Q: What surface of the target does the binder cover?

A: The target is an ArsR family transcriptional regulator. The binder, a nanobody, covers a helix, the neighbouring strands and a hydrophobic stretch of a second helix near the C-terminus. All structures and outcomes here come from structure prediction, with no binding measured.

Q: These are the sequences, numbered sequentially rather than by an antibody scheme.

Target: MESDRTLSALGNDYNPDILRAADEPHSAQEFSEMLDIPIATCYRRIEELTSAGLLELHDRVLSDEHRRTNVYRREVDEILIRFDGQECNIQITERPEVKNKLDDVWRQIARD

Starting binder: QVQLVEYGGGSVQAGGYLRLSCVASGSIFGIILTGWYRQAPGKERELVASIAISGRTNYADSVKGRFTISRDNAKNTVYLQMNSLKPEDTAVYYCAALVIGPDGDPYWGQGTQVTVSS

Modelled complex:
């Protein structure tokens, strides 16, 4: 279920740190360097967080090596976890919309 | 490695309906964004619709209100429901996917022809 995915993502090592760092967009390599996390772990964590809707592909940018690299940004401001007996309900407050660059991402892909 | 295969192309009359399917296989766990592109003869390839792993969707202005992208995770399939088809929708439709990893290059399907006649 969606609540299980969110709880699981929040419970994994590094994910809270990635979410805090993702206040601004960063690549997997940047998260790895900033947070001292092995790069393979960063890829797995980014997948978990994007699947849970907590992190979002924000843009594709040109790296120093002249290759396009994905950058990711935190999508949420607040996560409310409410327990009621054996049930767990999760309410997410999304960040105010900043202009999402997905249209630009897909246009770049078409030209690349 | 990811492989994408498109299904559901064909010929219909204007005002008709088609549903395209993009079935993903291989290392599909890492797919973060899937999209449909189209290319008509003599025109540049253009984005039609996309769906992120989060479920967020995006549409080209020319198809808003007529086309709907959706995903069935159990079948590893992304759909494009195309309603109220017009002759200008005639094109080869391609599925593309971005995957988490060191290489940001997309994977592409082989394409499926959609023809809308007057």

Each trial makes replacements in the current lead, initially this binder. Which way does affinity shift with arginine in place of Gly35, aspartate in place of Ser54, phenylalanine in place of Gly101 and leucine in place of Pro106?

A: Downward; affinity likely drops. No reliable pose emerges. Binder Pro106 rested on target Ile109, while the other three only grazed the target. Arginine may crowd target Trp106, but no replacement can be singled out.

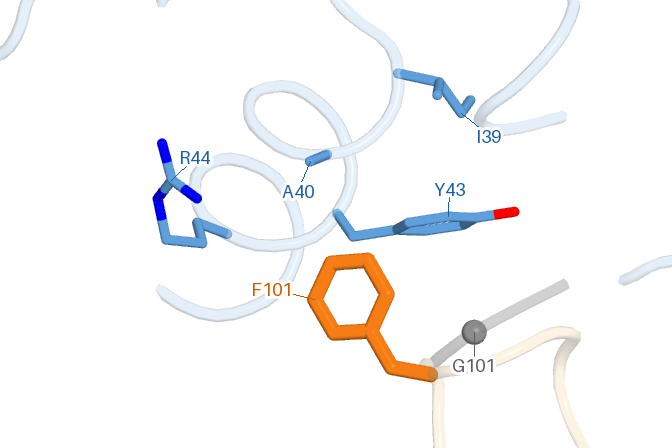
Phenylalanine in place of Gly101, overlaid on the earlier pose near target Tyr43 and Arg44, with the old side chain gray, the new orange and target residues blue. Each close-up shows one of several predicted models, with close polar atoms joined by dashes; the text counts only contacts that most of the models share.

Q: Is glycine in place of Asn58 likely to strengthen binding?

A: Yes, likely, and this becomes the current lead. Asparagine in CDR2 hydrogen-bonded to target Asp103, which glycine hardly reaches. The contacts don't explain the gain, though an exposed hydrogen bond competes with water and may be worth little.

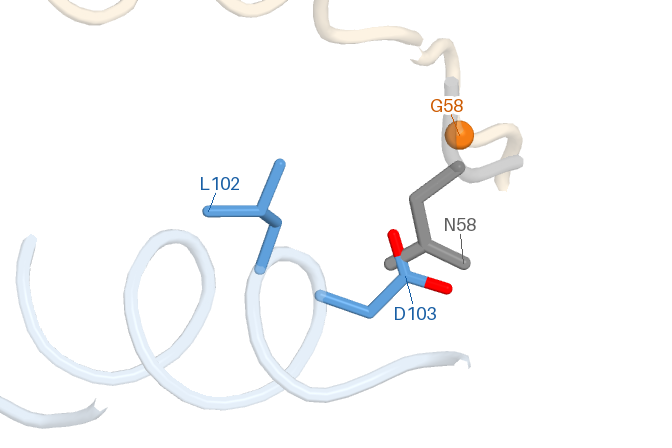
Glycine in place of Asn58, with target Leu102 and Asp103.

Q: Would aspartate in place of Gly30 and asparagine in place of Asp105 be worth keeping?

A: No, predicted binding declines sharply. The model cannot place the binder confidently. Gly30 skimmed target Glu47, and Asp105 skimmed target Arg60. An added acid near Glu47 could be repelled, though neither replacement is isolated.

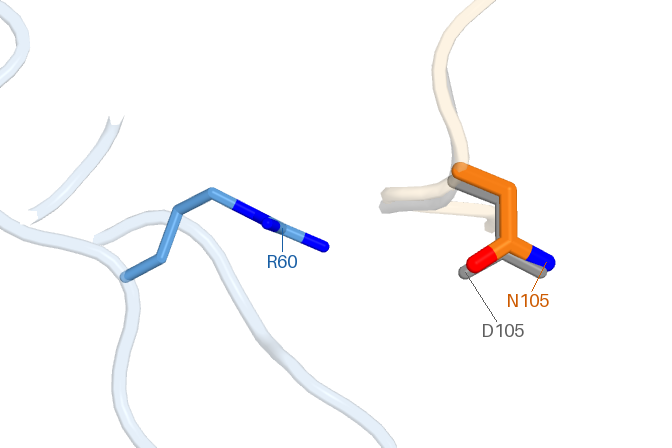
Asparagine in place of Asp105, with target Arg60.

Q: Do valine in place of Ile53 and asparagine in place of Gly104 weaken or strengthen binding?

A: Neither; predicted binding is steady, so the current lead stays. Asn104 in CDR3 retains the backbone hydrogen bond to target Arg60 and adds bonds to Asn70 and the Arg68 backbone. The shorter valine keeps target Thr50 but loses Ser51, so the effects may cancel.

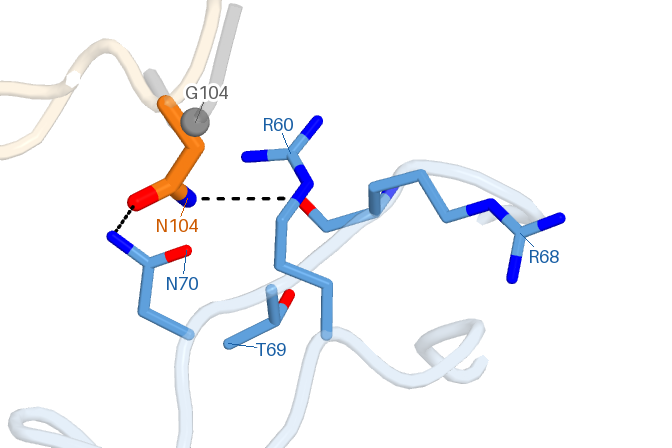
Asparagine in place of Gly104, with target Arg60, Arg68, Thr69 and Asn70.

Q: Predict how alanine in place of Gly104 shifts affinity.

A: In neither direction; affinity is likely unchanged, and glycine stays. The backbone bond to target Arg60 survives, and alanine settles against Arg68 and Thr69. Its methyl group apparently fits but adds little.

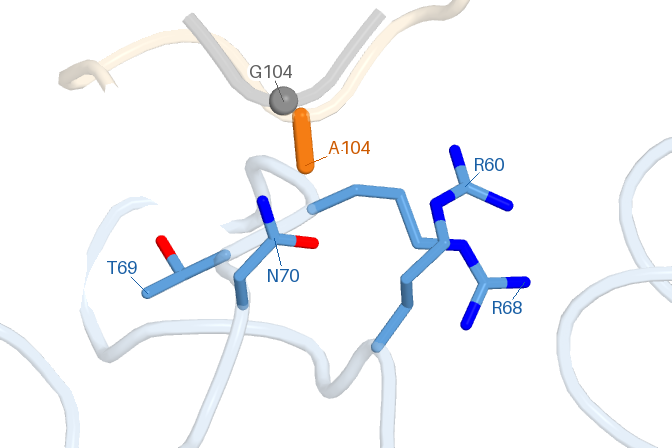
Alanine in place of Gly104, with target Arg60, Arg68 and Thr69.

Q: Is asparagine in place of Ser54 likely to strengthen binding?

A: No, it is probably neutral and is not kept. Both side chains only brush the target around Thr50, Ser51 and Gly53, with asparagine also nearing Glu75. Binder Arg56 loses its salt bridge to target Glu56, at no evident cost.

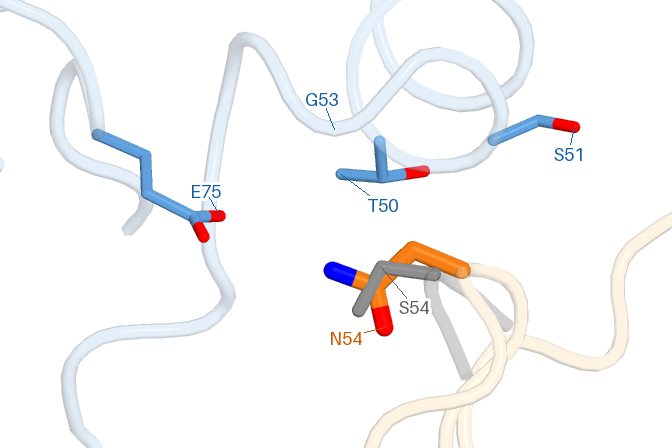
Asparagine in place of Ser54, with target Thr50, Ser51, Gly53 and Glu75.

Q: If arginine in place of Phe29 and aspartate in place of Ile100 were adopted, would they be worth keeping?

A: No, binding is expected to decline. The pose becomes uncertain. Phe29 only grazed target Glu47, but Ile100 nestled against Tyr43, Ile46 and Glu47. Burying an acid beside that glutamate is a plausible cause.

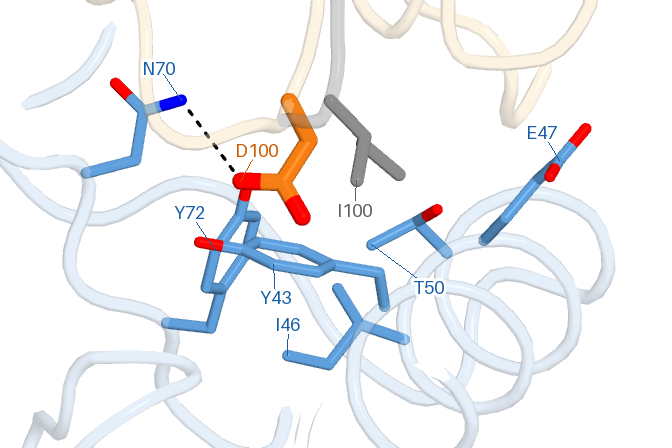
Aspartate in place of Ile100, with target Tyr43, Ile46 and Glu47.

Q: Does binding weaken or strengthen with isoleucine in place of Phe29, tyrosine in place of Leu98, glycine in place of Ile100 and valine in place of Pro106?

A: It weakens greatly in the prediction. No dependable pose remains. Binder Leu98 and Pro106 lay against target Ile109, and glycine removes the side chain that met target Tyr43 and Ile46. Both hydrophobic patches may suffer.

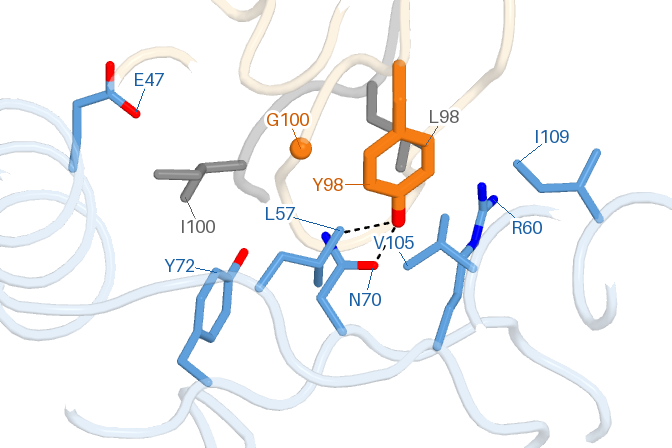
Tyrosine in place of Leu98 and glycine in place of Ile100, with target Glu47, Arg60 and Ile109.

Q: Which way does affinity move with valine in place of Ile53 and arginine in place of Gly104?

A: Downward; affinity likely drops steeply. The binder finds no convincing position. The same valine was tolerated alongside Asn104, so suspicion falls on arginine, which brings bulk and positive charge toward target Arg60, Arg67 and Arg68.

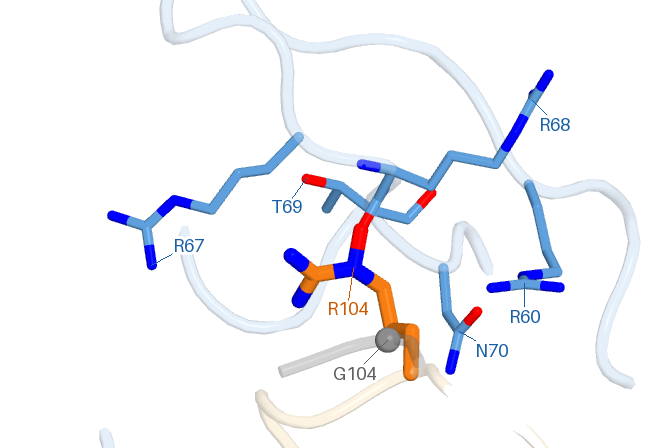
Arginine in place of Gly104, with target Arg60, Arg67 and Arg68.

Q: Are glycine in place of Ile53 and tyrosine in place of Gly101 likely to strengthen binding?

A: Yes, likely, and both enter the current lead. Position 53 largely lets go of target Thr50 and Ser51, while Tyr101 takes over from binder Pro102 against target Tyr43. Binder Ser54 and the Val99 backbone gain hydrogen bonds to target Glu56 and Asn70, respectively. These gains may outweigh the lost packing.

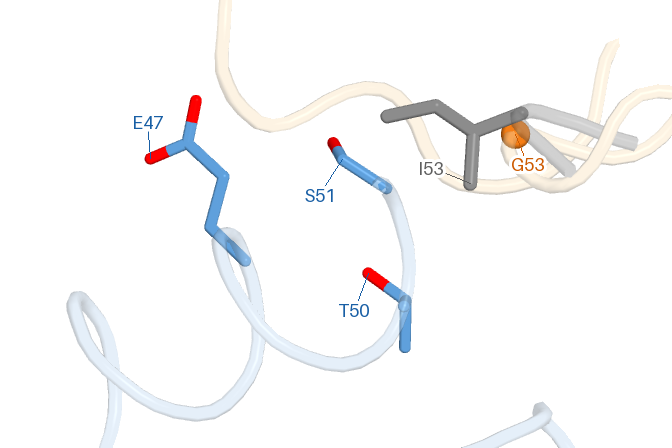
Glycine in place of Ile53, with target Glu47, Thr50 and Ser51.

Q: Would threonine in place of Gly35 and leucine in place of Ile100 be worth adopting?

A: No, modelled binding declines substantially. Position 35 still just grazes target Trp106, and leucine meets target Tyr43, Ile46 and Glu47 as isoleucine did. The contacts leave this loss unexplained.

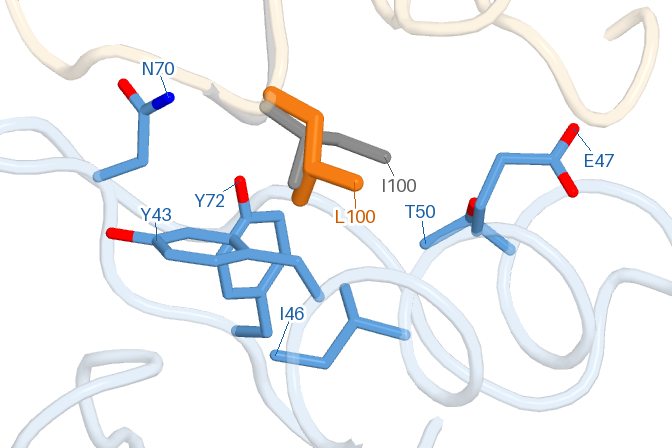
Leucine in place of Ile100, with target Tyr43, Ile46 and Glu47.

Q: Do leucine in place of Ile32 and isoleucine in place of Gly53 weaken or strengthen binding?

A: They are predicted to strengthen it, and both carry forward. Leu32 in CDR1 keeps target Leu57 and Tyr72 and adds Thr50, while Ile53 regains Thr50 and Ser51. Binder Phe29 now leans on target Tyr43 and Arg44, although Ser54 loses its hydrogen bond. Fuller coverage of this helix may explain the gain.

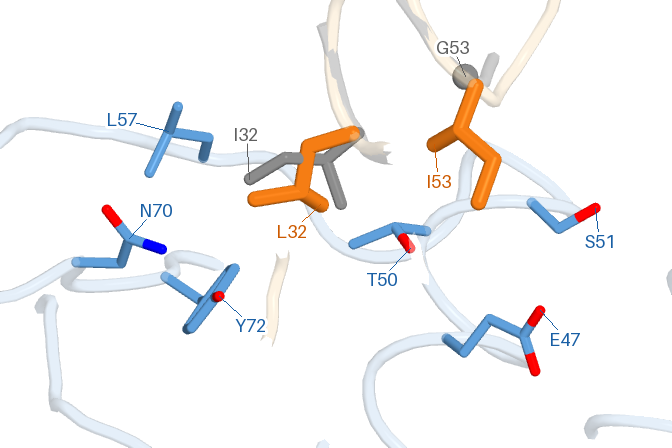
Leucine in place of Ile32 and isoleucine in place of Gly53, with target Thr50, Ser51, Leu57 and Tyr72.

Q: Predict the shift with tyrosine in place of Phe29, glycine in place of Tyr101, alanine in place of Gly104 and asparagine in place of Asp105.

A: Upward; affinity likely rises, and all four join the current lead. Tyr29 extends the ring's contact to target Ala40. Gly101 gives target Tyr43 back to binder Pro102, and binder Ile53 reaches target Glu47. Ala104 rests on target Arg68 and Thr69, while Asn105 stays peripheral. The credit cannot be divided, though alanine alone was neutral earlier.

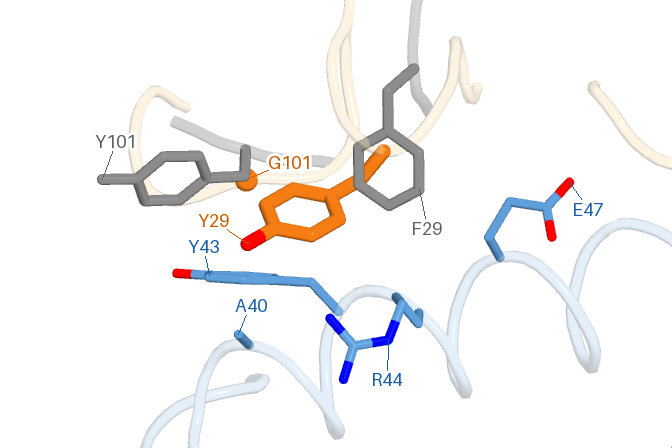
Tyrosine in place of Phe29 and glycine in place of Tyr101, with target Ala40, Tyr43 and Arg44.

Q: Are phenylalanine in place of Tyr29 and serine in place of Gly101 likely to strengthen binding?

A: No, they probably weaken it. Without its hydroxyl, the ring loses target Ala40, and serine makes little contact with target Tyr43. Binder Leu33 and Ile53 also lose target Leu102 and Glu47, respectively, suggesting a looser fit.

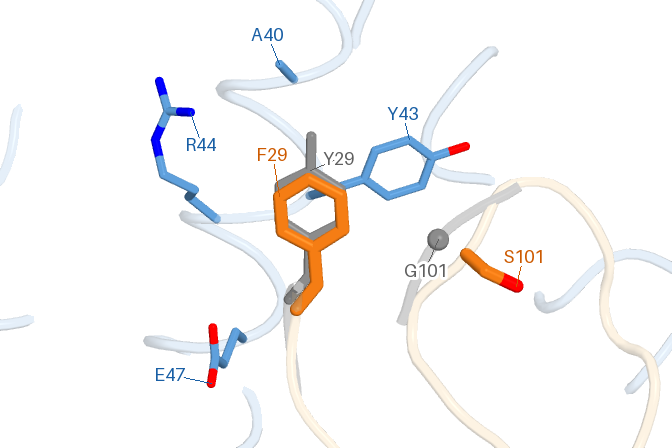
Phenylalanine in place of Tyr29 and serine in place of Gly101, with target Ala40, Tyr43 and Arg44.

Q: Would valine in place of Ile53 and asparagine in place of Ser54 be worth keeping?

A: No, computed binding declines. Valine holds target Thr50 and Ser51 but falls short of Glu47, while Asn54 remains at the margin. Both appeared in neutral trials earlier, so isoleucine's reach may matter more in this lead.

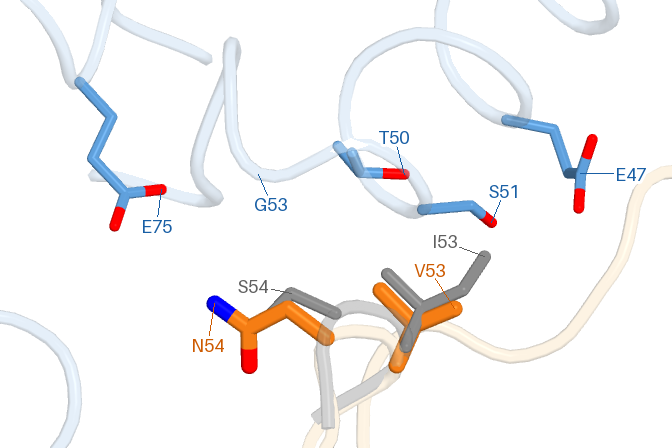
Valine in place of Ile53 and asparagine in place of Ser54, with target Glu47, Thr50 and Ser51.

Q: Do phenylalanine in place of Tyr29 and threonine in place of Gly101 weaken or strengthen binding?

A: They are expected to weaken it considerably. The ring leaves target Ala40, Tyr43 and Arg44, and threonine only brushes target Tyr43 and Asn70. The serine version lost less, so threonine's branching near the backbone may distort the loop.

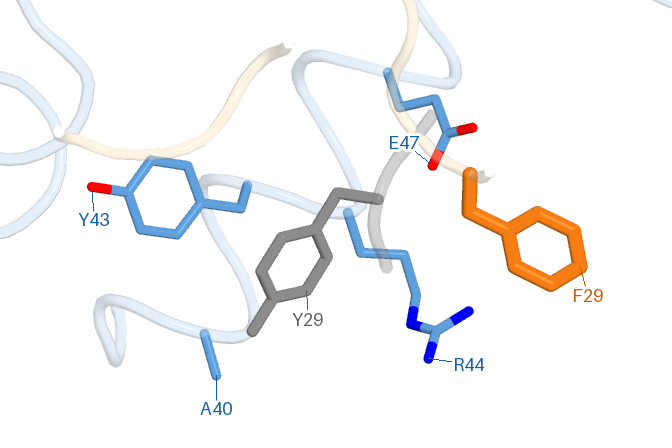
Phenylalanine in place of Tyr29, with target Ala40, Tyr43, Arg44 and Glu47.

Q: Where does affinity go with phenylalanine in place of Tyr29, isoleucine in place of Leu32, proline in place of Val99 and aspartate in place of Asn105?

A: Downward; affinity likely falls a long way. The ring again leaves its target patch, Ile32 trades target Thr50 for Leu57, and Asp105 stays peripheral. The Pro99 and Ile100 backbones gain hydrogen bonds to target Asn70, which apparently cannot compensate.

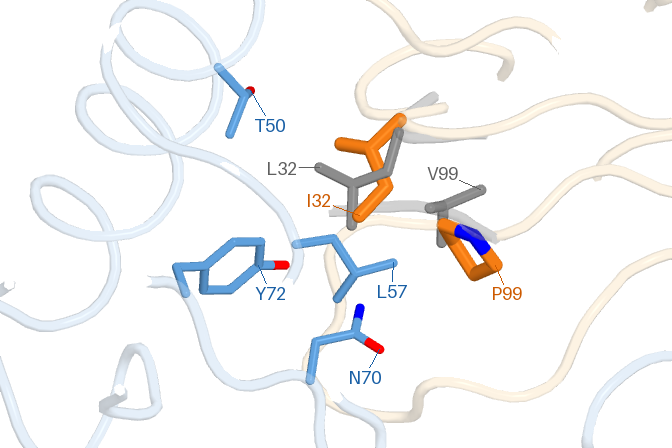
Isoleucine in place of Leu32 and proline in place of Val99, with target Thr50, Leu57, Asn70 and Tyr72.

Q: Is isoleucine in place of Asn105 likely to strengthen binding?

A: No, probably neutral, so asparagine stays. It only skimmed target Arg60, and isoleucine makes no lasting contact. Binder Ala104 gains contacts with target Arg68 and Asn70, without evident benefit.

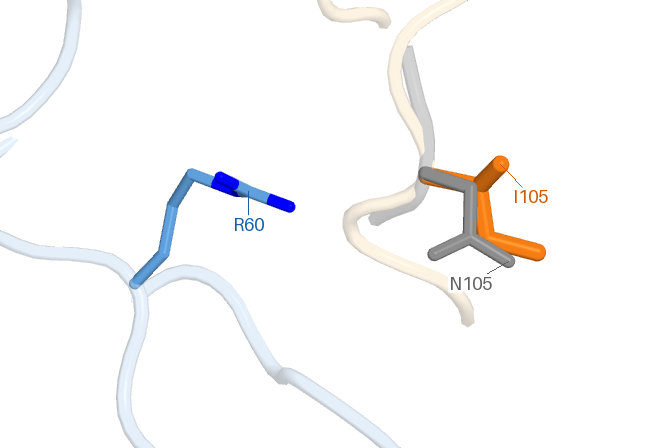
Isoleucine in place of Asn105, with target Arg60.

Q: Would proline in place of Leu33, tyrosine in place of Ser50, glycine in place of Arg56 and aspartate in place of Gly101 be worth adopting?

A: No, predicted binding declines heavily. Pro33 keeps target Trp106 but loses Leu57 and Leu102. Tyr50 trades serine's hydrogen bond to target Trp106 for one to Asp103, Gly56 forfeits salt bridges to target Glu75 and Glu94, and Asp101 makes little contact. The pose shifts and Tyr29 leaves its patch, so several losses probably combine.

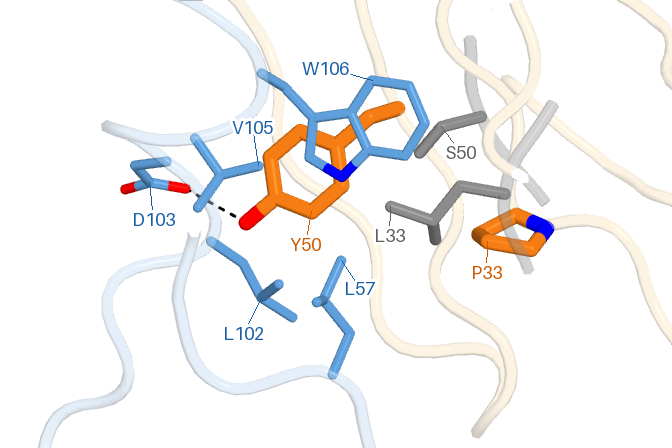
Tyrosine in place of Ser50 and proline in place of Leu33, with target Leu57, Leu102, Asp103 and Trp106.

Q: Which design is best overall?

A: The current lead, which differs from the start by Tyr29, Leu32, Gly58, Ala104 and Asn105. It is predicted to bind far better, with a confidently modelled interface.

Final binder: QVQLVEYGGGSVQAGGYLRLSCVASGSIYGILLTGWYRQAPGKERELVASIAISGRTGYADSVKGRFTISRDNAKNTVYLQMNSLKPEDTAVYYCAALVIGPDANPYWGQGTQVTVSS

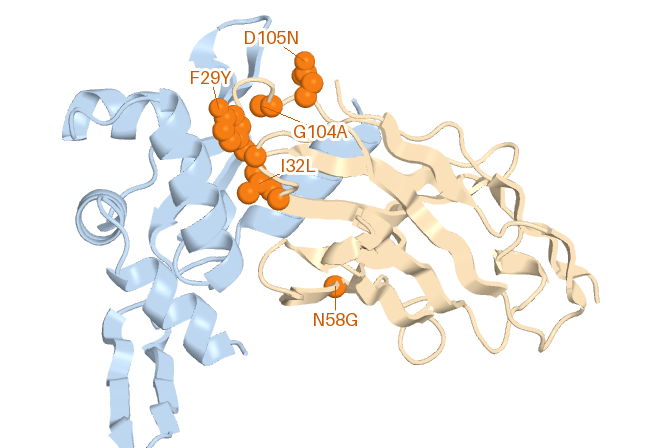
The whole final complex, target pale blue and binder pale orange, with side chains that differ from the start as orange spheres.

Q: What does this target want from a binder?

A: The predictions favor largely hydrophobic coverage of both helices. Around target Trp106 and Ile109, that means binder Leu33, Tyr37, Leu47, Leu98, Pro106 and Trp108, with a small Ser50 hydrogen-bonding to the tryptophan. From target Ala40 to Ser51, they favor tyrosine at binder position 29, leucine at 32, isoleucine at 53 and 100, and Pro102.

Binder Arg56 pairs with target glutamates, and the backbone at 104 bonds to target Arg60, with glycine, alanine or asparagine tolerated. Glycine is preferred at 58, while 54 and 105 allow some variation.

The predictions discourage acids near target Glu47, arginine at binder position 104, threonine at 101 and anything larger than glycine at 35, though these warnings come from combined replacements. Extra hydrogen bonds are no guarantee of better predicted binding.